The surface this binder covers is built mainly from two helical stretches and a neighbouring loop on a proline dipeptidase from Mycoplasmatota (the sequence may be just one domain of the protein). It mixes nonpolar methionine, leucine and isoleucine side chains with asparagines and several basic residues. The binder is a nanobody of 119 residues.

Target sequence: MKIYEIKKSKFIGYLLDVESIEDIKNKINKLRTQHKKARHVVYAYQFIDNNNNVRNAYTDDKEPKGVAGIPLMMLLNNKKISNKAIVIIRYFGGVELGKSNLLRAYLHTAKLVLENE

Starting nanobody: QVKLQESGGGLVQPGGSLRLSCASSVPLSSFDLSGWYRQAPGKQRELVAGINRRGQTFYADSVKGRFTISRDDAKNTVFLQMNSLTTEDTAVYYCNAISFNGRSVNLYWGQGTQVTVSS

The two are predicted to dock like this:
């Protein structure tokens, strides 16, 4: 778990193991339950299933398109990281971020959770 | 200083094509992610297409099958080929690049180039 704060917004990043599609969906649902007041629960993952098929998914969870889930998924691919999910929980701090700052905040949070990869 | 310079925008009829170019002042290998965003009047800026260092591409659903992003590392240029254009593609198109440098995330934006699809 890593935390990044900017302009009173709080970004909480998790790097989770993905054992199956059901496994990661359950882990993400658990995080949503633990963070009921969070404004966004963004994620991206790549996973190689038991048939050697690459499975991936992302969501922006109502963030503007292109500032969160897609960049995270492309970053995982760029670093050749499989069987992991990045989940980033955002609490809105009352100050609206511009889209450039929002993109940077999500990517910075992702960098923090990937430091040891 | 990293600079992104866009070209290739303009006026085109529906069904037509345009090719946007984004020239970088540094090698494209300096970036982790590159892409094109667009902003239509009264709308939020949205990702159109992206390409990472390994050549993986992504396309917004609204442009899949019509647009192609590519990169030419020898020319330090990222391209967006836009085919079968419609009036819904009218927007300012922005080139974007992202690099991770030590403890920082660096975002670079071009100035934008207008694409107008009109009869």
């Amino acid at each position: 778990m890593k935390i990044y704060e900017i302009k009173k917004s709080k970004f909480i990043g998790y790097l989770l193991d993905v054992e199956s599609i059901e496994d990661i969906k359950n882990k993400i649902n658990k995080l949503r339950t633990q963070h009921k007041k969070a404004r966004h629960v963004v994620y991206a993952y790549q996973f190689i299933d038991n048939n050697n098929n690459v499975r991936n998914a992302y969501t922006d969870d109502k963030e503007p398109k292109g500032v969160a889930g897609i960049p995270l998924m492309m970053l995982l691919n760029n670093k050749k990281i499989s069987n992991k999910a990045i989940v980033i929980i955002r609490y809105f701090g009352g100050v609206e971020l511009g889209k450039s700052n929002l993109l940077r905040a999500y990517l910075h949070t992702a960098k923090l959770v990937l430091e040891n990869e | 200083q990293v600079k992104l310079q866009e070209s290739g925008g303009g006026l085109v009829q529906p069904g037509g094509s345009l090719r946007l170019s984004c020239a970088s002042s540094v090698p494209l290998s300096s970036f982790d992610l590159s892409g094109w965003y667009r902003q239509a009047p009264g709308k939020q800026r949205e990702l159109v297409a992206g390409i990472n260092r390994r050549g993986q591409t992504f396309y917004a659903d609204s442009v899949k099958g019509r647009f192609t992003i590519s990169r030419d590392d020898a020319k330090n240029t990222v391209f967006l080929q836009m085919n079968s254009l419609t009036t819904e593609d009218t927007a300012v198109y922005y080139c974007n690049a992202i690099s991770f440098n030590g403890r920082s995330v660096n975002l670079y934006w071009g100035q934008g180039t207008q694409v107008t699809v009109s009869s």

Positions are counted straight along each chain, without an antibody numbering scheme. Every structure here is predicted, and every effect on binding is a computed judgement of the modelled interface, with nothing measured.

At the start, the binder's CDR1 and CDR2 loops face the target helix carrying I70, M74, N77 and N78. CDR3 lies mostly along the other helix, over target L103, R104, L107 and H108, and the framework reaches target G66, K99 and S100. Each candidate adds mutations to the running best, initially the starting design, and is compared with it.

The first candidate changes Q to K at position 56 and L to I at position 107, and it is expected to be a stronger binder. In CDR2, K56 rests against target N77 just as the glutamine did. In CDR3, I107 keeps the leucine's contacts with target L103 and R104 but lets go of S100. Elsewhere, binder F58 reaches target N77, binder V105 gains a backbone hydrogen bond to target R104, and binder R45 leaves target K99. A small resettling of the interface may explain the gain, though neither mutation can be credited alone. Both are carried forward.

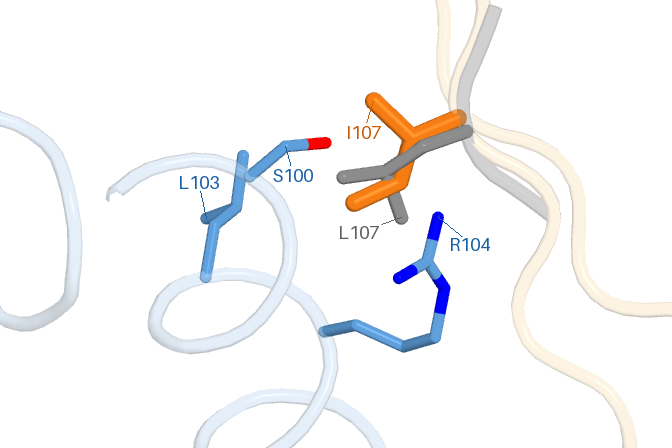
L to I at position 107 beside target S100, L103 and R104, with the old side chain gray, the new one orange and target residues blue. Here and below, any dashes link polar atoms that lie close in one sampled model; the discussion ignores those that don't recur across predictions.

With I to Q at position 51 and V to D at position 105, computed binding goes down sharply. Position 51 only grazes target M74 in either form. V105, however, lies against target R104, L107 and H108, and the aspartate gives up that packing while forming a salt bridge with target K111. Binder N52 also loses its packing on target M74. An exposed ion pair competes with water, so it probably makes a poor substitute for a snug nonpolar contact.

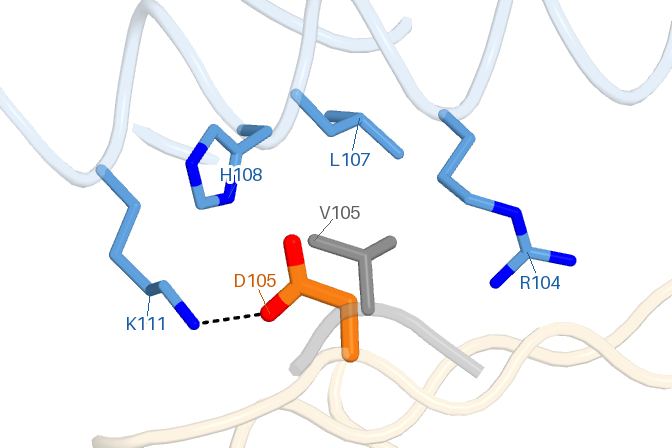
V to D at position 105, with target R104, L107, H108 and K111.

Next come R to N at position 103 and V to Q at position 105. This candidate is far inferior by the score, and it cannot be placed on the target with confidence, so we can reason only from the old contacts. Binder R103 forms a salt bridge with target E115, which neutral asparagine cannot make. Glutamine again puts a polar group where valine packs, a plausible cost that fits the aspartate result.

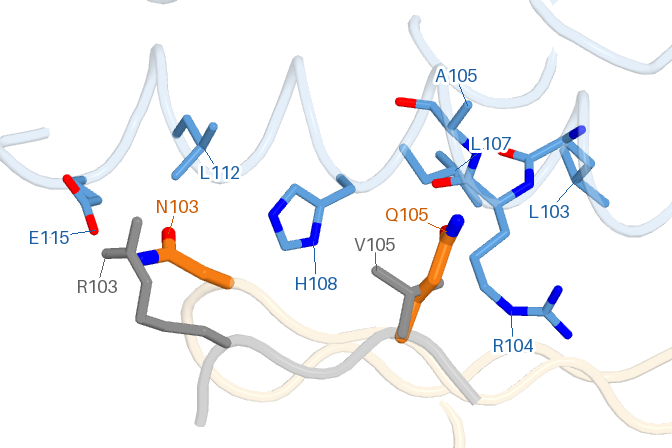
V to Q at position 105 and R to N at position 103, overlaid on the earlier pose near target R104, L107, H108 and E115.

Changing N to V at position 52 and R to V at position 103 underperforms badly in silico, with no reliable pose. Binder N52 hydrogen bonds to the backbone of target M74 and to N77 and N78. An amide can both donate and accept such bonds, while a valine side chain does neither. The salt bridge to target E115 is also ruled out, so either mutation could contribute.

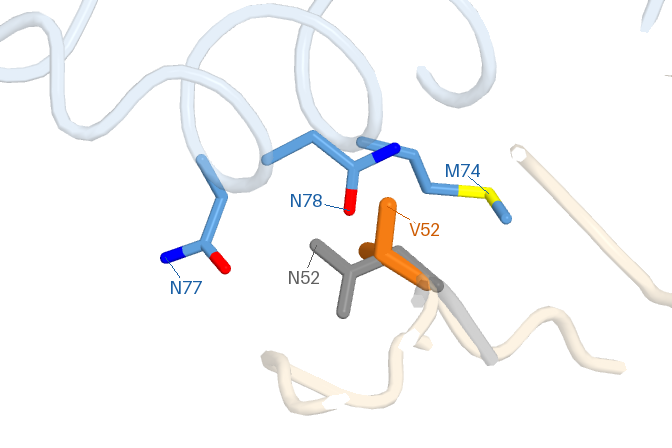
N to V at position 52, overlaid on the earlier pose with target M74, N77 and N78.

A candidate with R to K at position 54 and F to I at position 58 is expected to be a much weaker binder, and its placement is uncertain. Both mutations look mild on paper. Yet binder R54 hydrogen bonds to target N77 and its backbone, which lysine's single amino group may not reproduce. The ring of F58 spreads over target I70, M73, M74 and N77, probably more surface than isoleucine can cover.

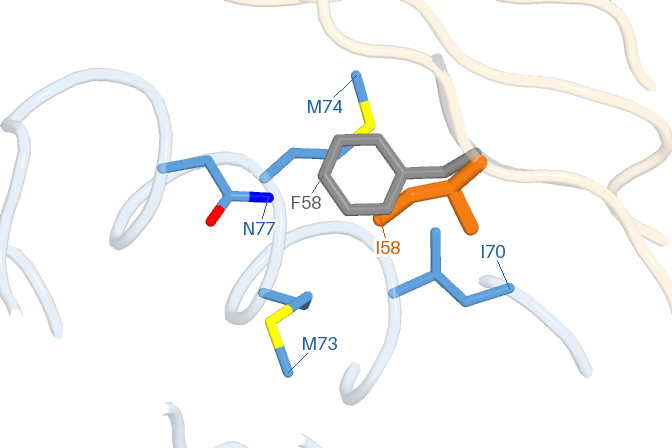
F to I at position 58, with target I70, M73, M74 and N77.

Computed binding also falls steeply for G to Y at position 50 with I to M at position 98, and the model finds no convincing pose. Binder G50 lies at the edge of target M74, where a large ring may have no room. Binder I98 sits on target L103 and L107, and the longer, more flexible methionine may fit them less well.

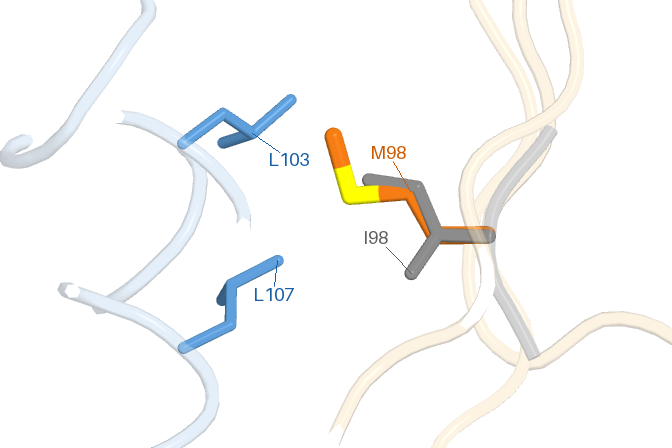
I to M at position 98, overlaid on the earlier pose with target L103 and L107.

The pairing of F to Y at position 58 and R to H at position 103 comes out about level by the score. Tyrosine keeps the ring on target I70, M73 and M74, though it no longer touches N77. Histidine loses the salt bridge to target E115 and only brushes H108 and K111. That salt bridge therefore seems dispensable, which shifts suspicion in the earlier position 103 candidates toward the mutations at 105 and 52. The running best is unchanged.

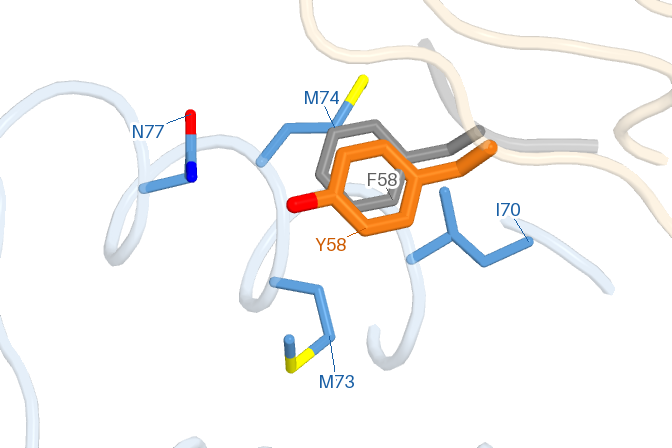
F to Y at position 58, with target I70, M73, M74 and N77.

Mutating L to V at position 33 and N to T at position 52 gives a candidate that underperforms by a wide margin in silico and has no trustworthy pose. Binder L33, in CDR1, spans the two helices by touching target M74 and L107, and valine may be too short for this. Threonine is polar, but its hydroxyl is unlikely to replace all the bonds of the N52 amide.

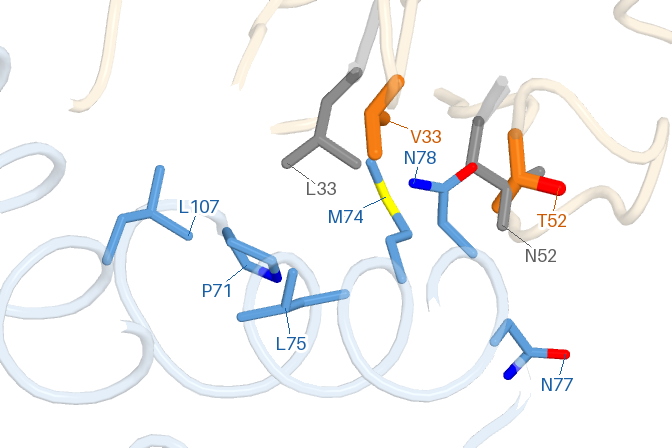
N to T at position 52 and L to V at position 33, with target M74, N77, N78 and L107.

For S to F at position 34 and I to W at position 107, computed binding goes far down, and the arrangement of the complex is left in doubt. Binder S34 just reaches target M74, while I107 fits against target L103 and R104. Both mutations add a large ring close to the target, so crowding is a reasonable guess.

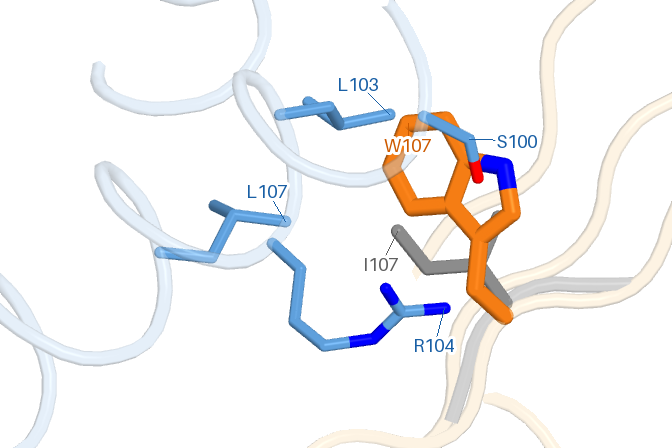
I to W at position 107, overlaid on the earlier pose with target S100, L103, R104 and L107.

The candidate carrying Y to F at position 59 and I to R at position 107 is much inferior by the score, again without a dependable pose. Binder Y59 makes only glancing contact with the target's Y58 and I70. The arginine is the likelier problem, since it replaces a compact nonpolar group with a long positive one beside target R104.

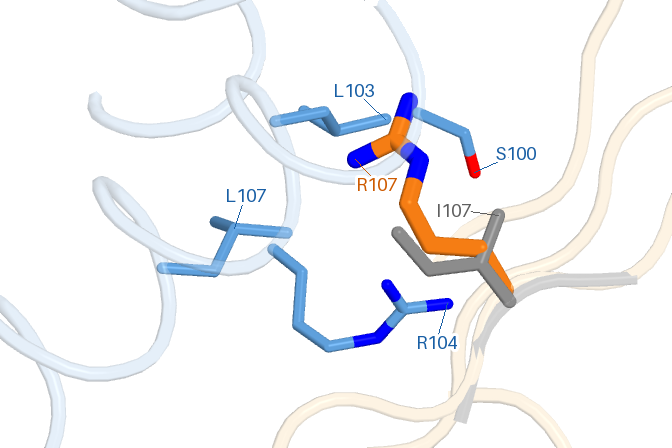
I to R at position 107, overlaid on the earlier pose with target S100, L103, R104 and L107.

With N to Q at position 52 and R to L at position 53, we expect a far weaker binder, one the model cannot dock confidently. Binder R53 bonds to target N78 through its backbone, which leucine could in principle also do. Glutamine keeps the amide of N52 but holds it one carbon farther out, perhaps beyond its partners. Hydrogen bonds depend on distance and angle as well as chemistry.

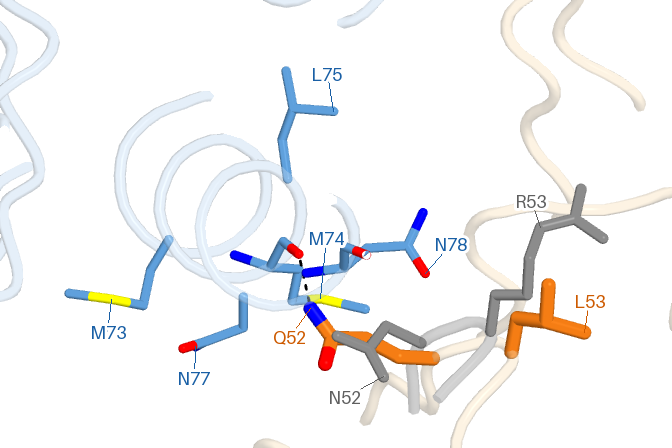
N to Q at position 52 and R to L at position 53, with target M74, N77 and N78.

Combining F to Y at position 58 with I to V at position 98 outperforms the running best in silico. The tyrosine again covers target I70, M73 and M74. The smaller V98 keeps target L107 and releases L103, while binder L33 gains contact with target P71 and L75. Trimming position 98 may let L33 settle more closely. Since Y58 brought no gain in its earlier pairing, the valine is the more likely contributor, though it is not tested alone. Both mutations are kept.

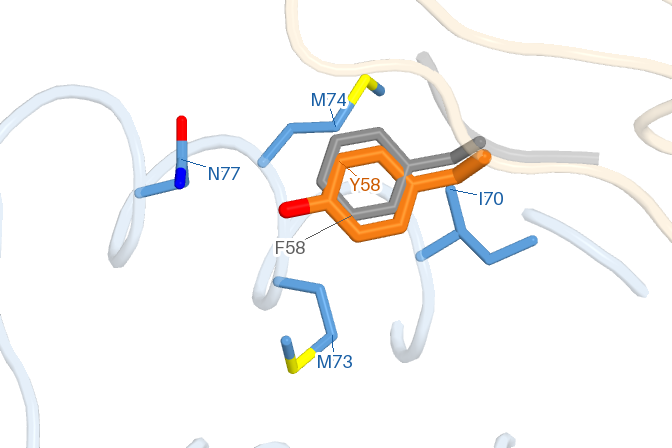
F to Y at position 58, with target I70, M73, M74 and N77.

After D to E at position 32 and G to S at position 55, computed binding goes up. Binder E32 retains the backbone hydrogen bond to target N78 and adds a side-chain bond to it, plausibly through its longer reach. Position 55 has no lasting target contact in either form, so any effect of the serine would be indirect. Binder Q44 loses touch with target P64, and binder F100 with target L107. This candidate becomes the running best.

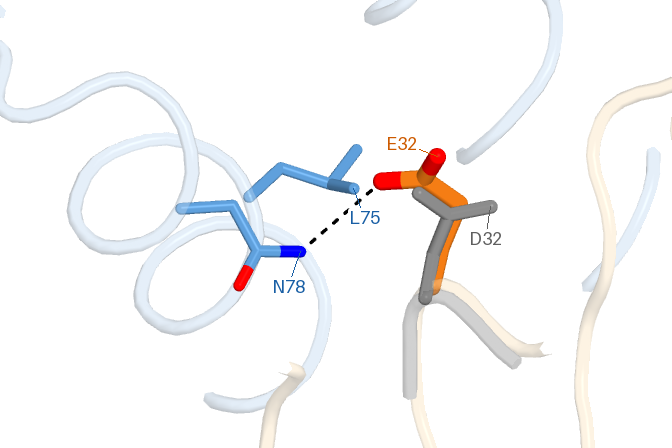
D to E at position 32, with target L75 and N78.

Introducing Y to D at position 58 and F to D at position 100 is far inferior by the score and leaves no credible pose. Binder Y58 covers a nonpolar patch, and binder F100 lies on target L75 and K111. Aspartate is small and costly to strip of water, so it probably suits neither site, even with a lysine near position 100.

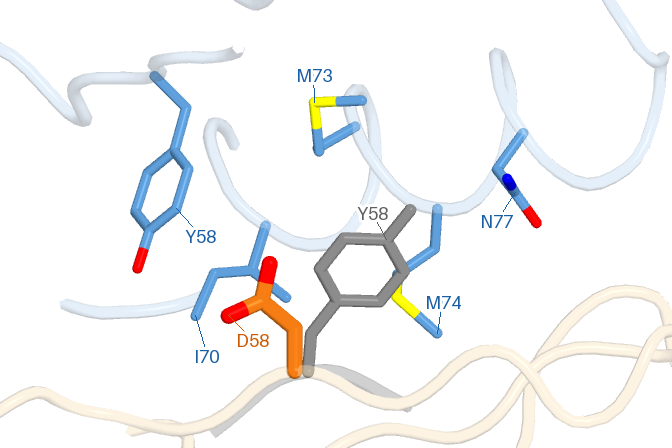
Y to D at position 58, with the target's Y58, I70, M73, M74 and N77.

Computed binding holds roughly steady with L to I at position 28 and Y to F at position 58. Position 28 stays clear of the target, and phenylalanine touches the same target I70, M73 and M74 as tyrosine. The ring appears to matter here and the hydroxyl very little. Neither mutation is carried forward.

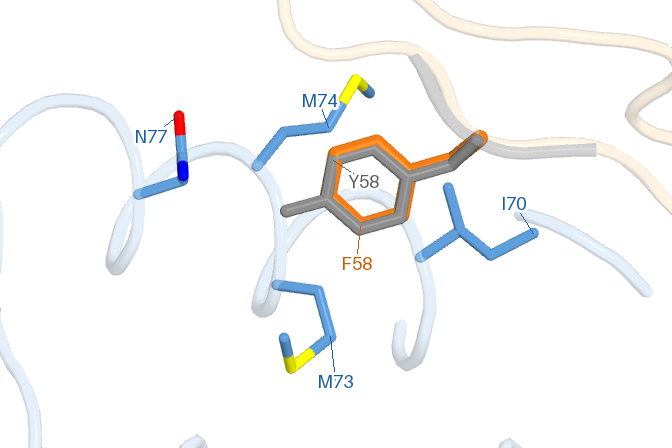
Y to F at position 58, with target I70, M73, M74 and N77.

A candidate joining N to Q at position 52 and F to A at position 100 underperforms heavily in silico, and its pose is unresolved. Glutamine may again misplace the amide. Alanine removes the ring that rests on target L75 and K111, probably leaving a gap. We cannot divide the loss between them.

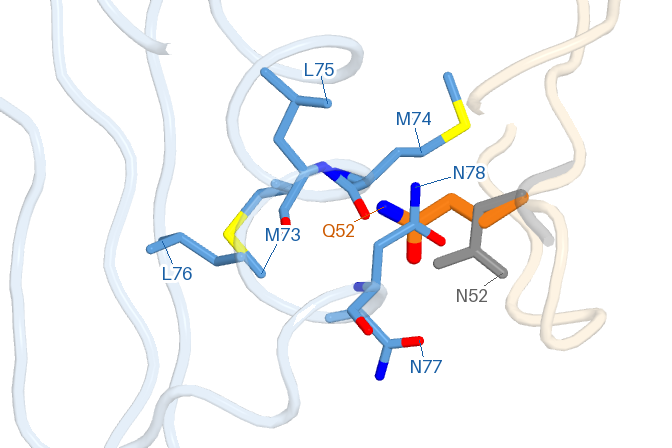
N to Q at position 52, overlaid on the earlier pose with target M74, N77 and N78.

Taking L to H at position 33 and K to S at position 56 is expected to give a much weaker binder. Histidine still touches target P71, M74 and L107 but loses L75, and it brings polar atoms into a nonpolar site. Serine trades packing on target N77 for a hydrogen bond to it. Elsewhere, the backbone bonds from binder E32 to target N78 and binder L47 to target K65 disappear, as does the packing of binder N52 on target M74. The disturbance seems to spread well beyond the mutated sites.

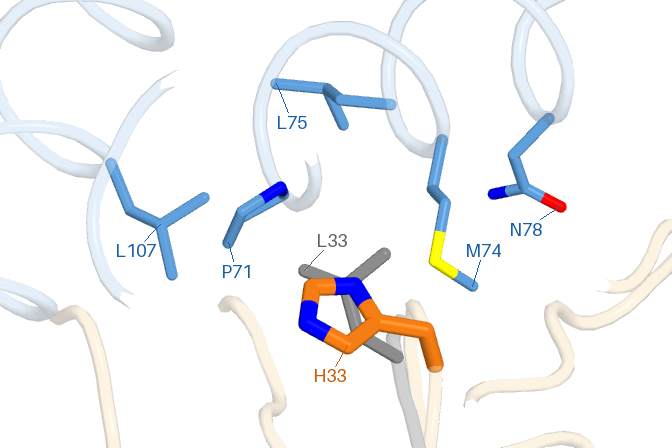
L to H at position 33, with target P71, M74, L75, N78 and L107.

Computed binding drops a long way with N to F at position 52 and I to G at position 107, and no pose is well supported. Phenylalanine puts bulk where the amide made hydrogen bonds. Glycine leaves no side chain to meet target L103 and R104. Either change could loosen its side of the interface.

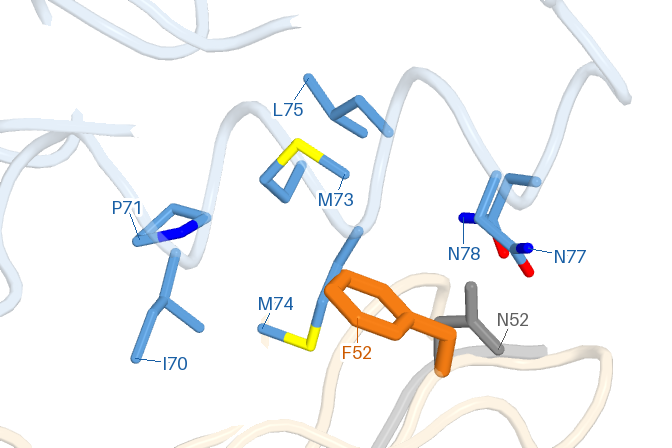
N to F at position 52, overlaid on the earlier pose with target M73, M74, N77 and N78.

The mutations K to N at position 56 and Y to S at position 58 make a candidate that is greatly inferior by the score. Asparagine still lies against target N77, but serine scarcely reaches target I70, M73 and M74. Binder L33 also loses target L107, and binder V105 loses its backbone bond to target R104. The missing ring is the likelier cause, in keeping with the isoleucine and aspartate candidates at position 58.

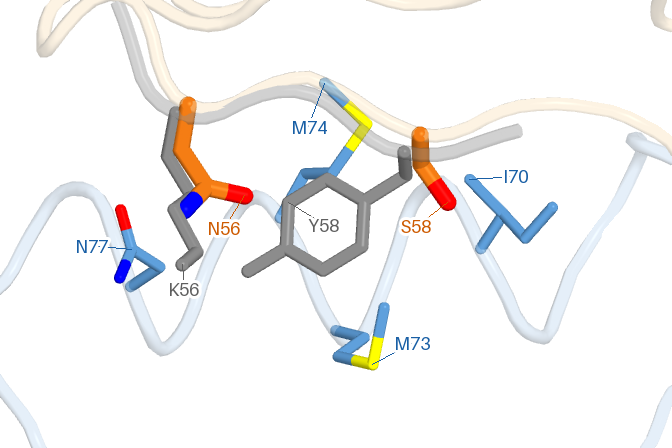
Y to S at position 58 and K to N at position 56, with target I70, M73, M74 and N77.

The best design overall is the one reached with D to E at position 32 and G to S at position 55, and it also carries K56, Y58, V98 and I107. It is expected to be a much stronger binder than the start, and its interface is predicted with confidence.

Final nanobody: QVKLQESGGGLVQPGGSLRLSCASSVPLSSFELSGWYRQAPGKQRELVAGINRRSKTYYADSVKGRFTISRDDAKNTVFLQMNSLTTEDTAVYYCNAVSFNGRSVNIYWGQGTQVTVSS

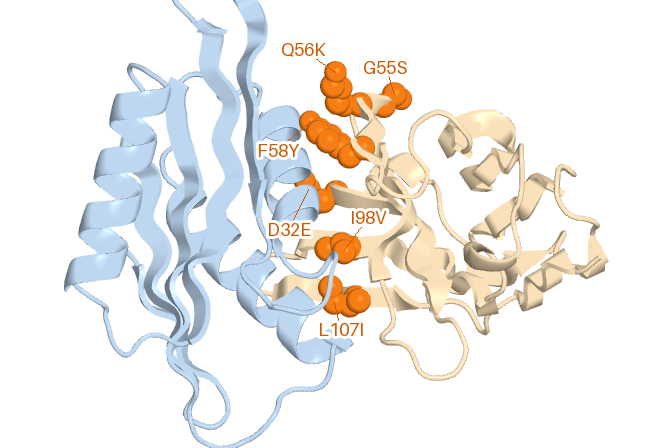
The whole final complex, with the target pale blue, the binder pale orange and the side chains that differ from the start as orange spheres.

What does this target want from a binder? Because the mutations come in pairs, the preferences at single positions are inferences. The predictions favor nonpolar cover across both helices: an aromatic ring, F or Y, at binder position 58 over target I70, M73 and M74, a leucine at 33 between the helices, and a phenylalanine at 100 on target L75. Along target L103, R104 and L107, they favor compact aliphatic side chains, with valine at binder positions 98 and 105 and isoleucine at 107.

Around target N77 and N78, the predictions favor precisely placed hydrogen bonds, from asparagine at binder position 52, arginine at 54 and glutamate at 32. The salt bridge from binder position 103 looks optional. They argue against replacing N52, shrinking the rings at 58 or 100, putting polar or charged groups at 33, 105 or 107, and adding bulky rings at 34, 50 or 107. The predicted gains come from small adjustments that keep the nonpolar contacts and the asparagine network in place.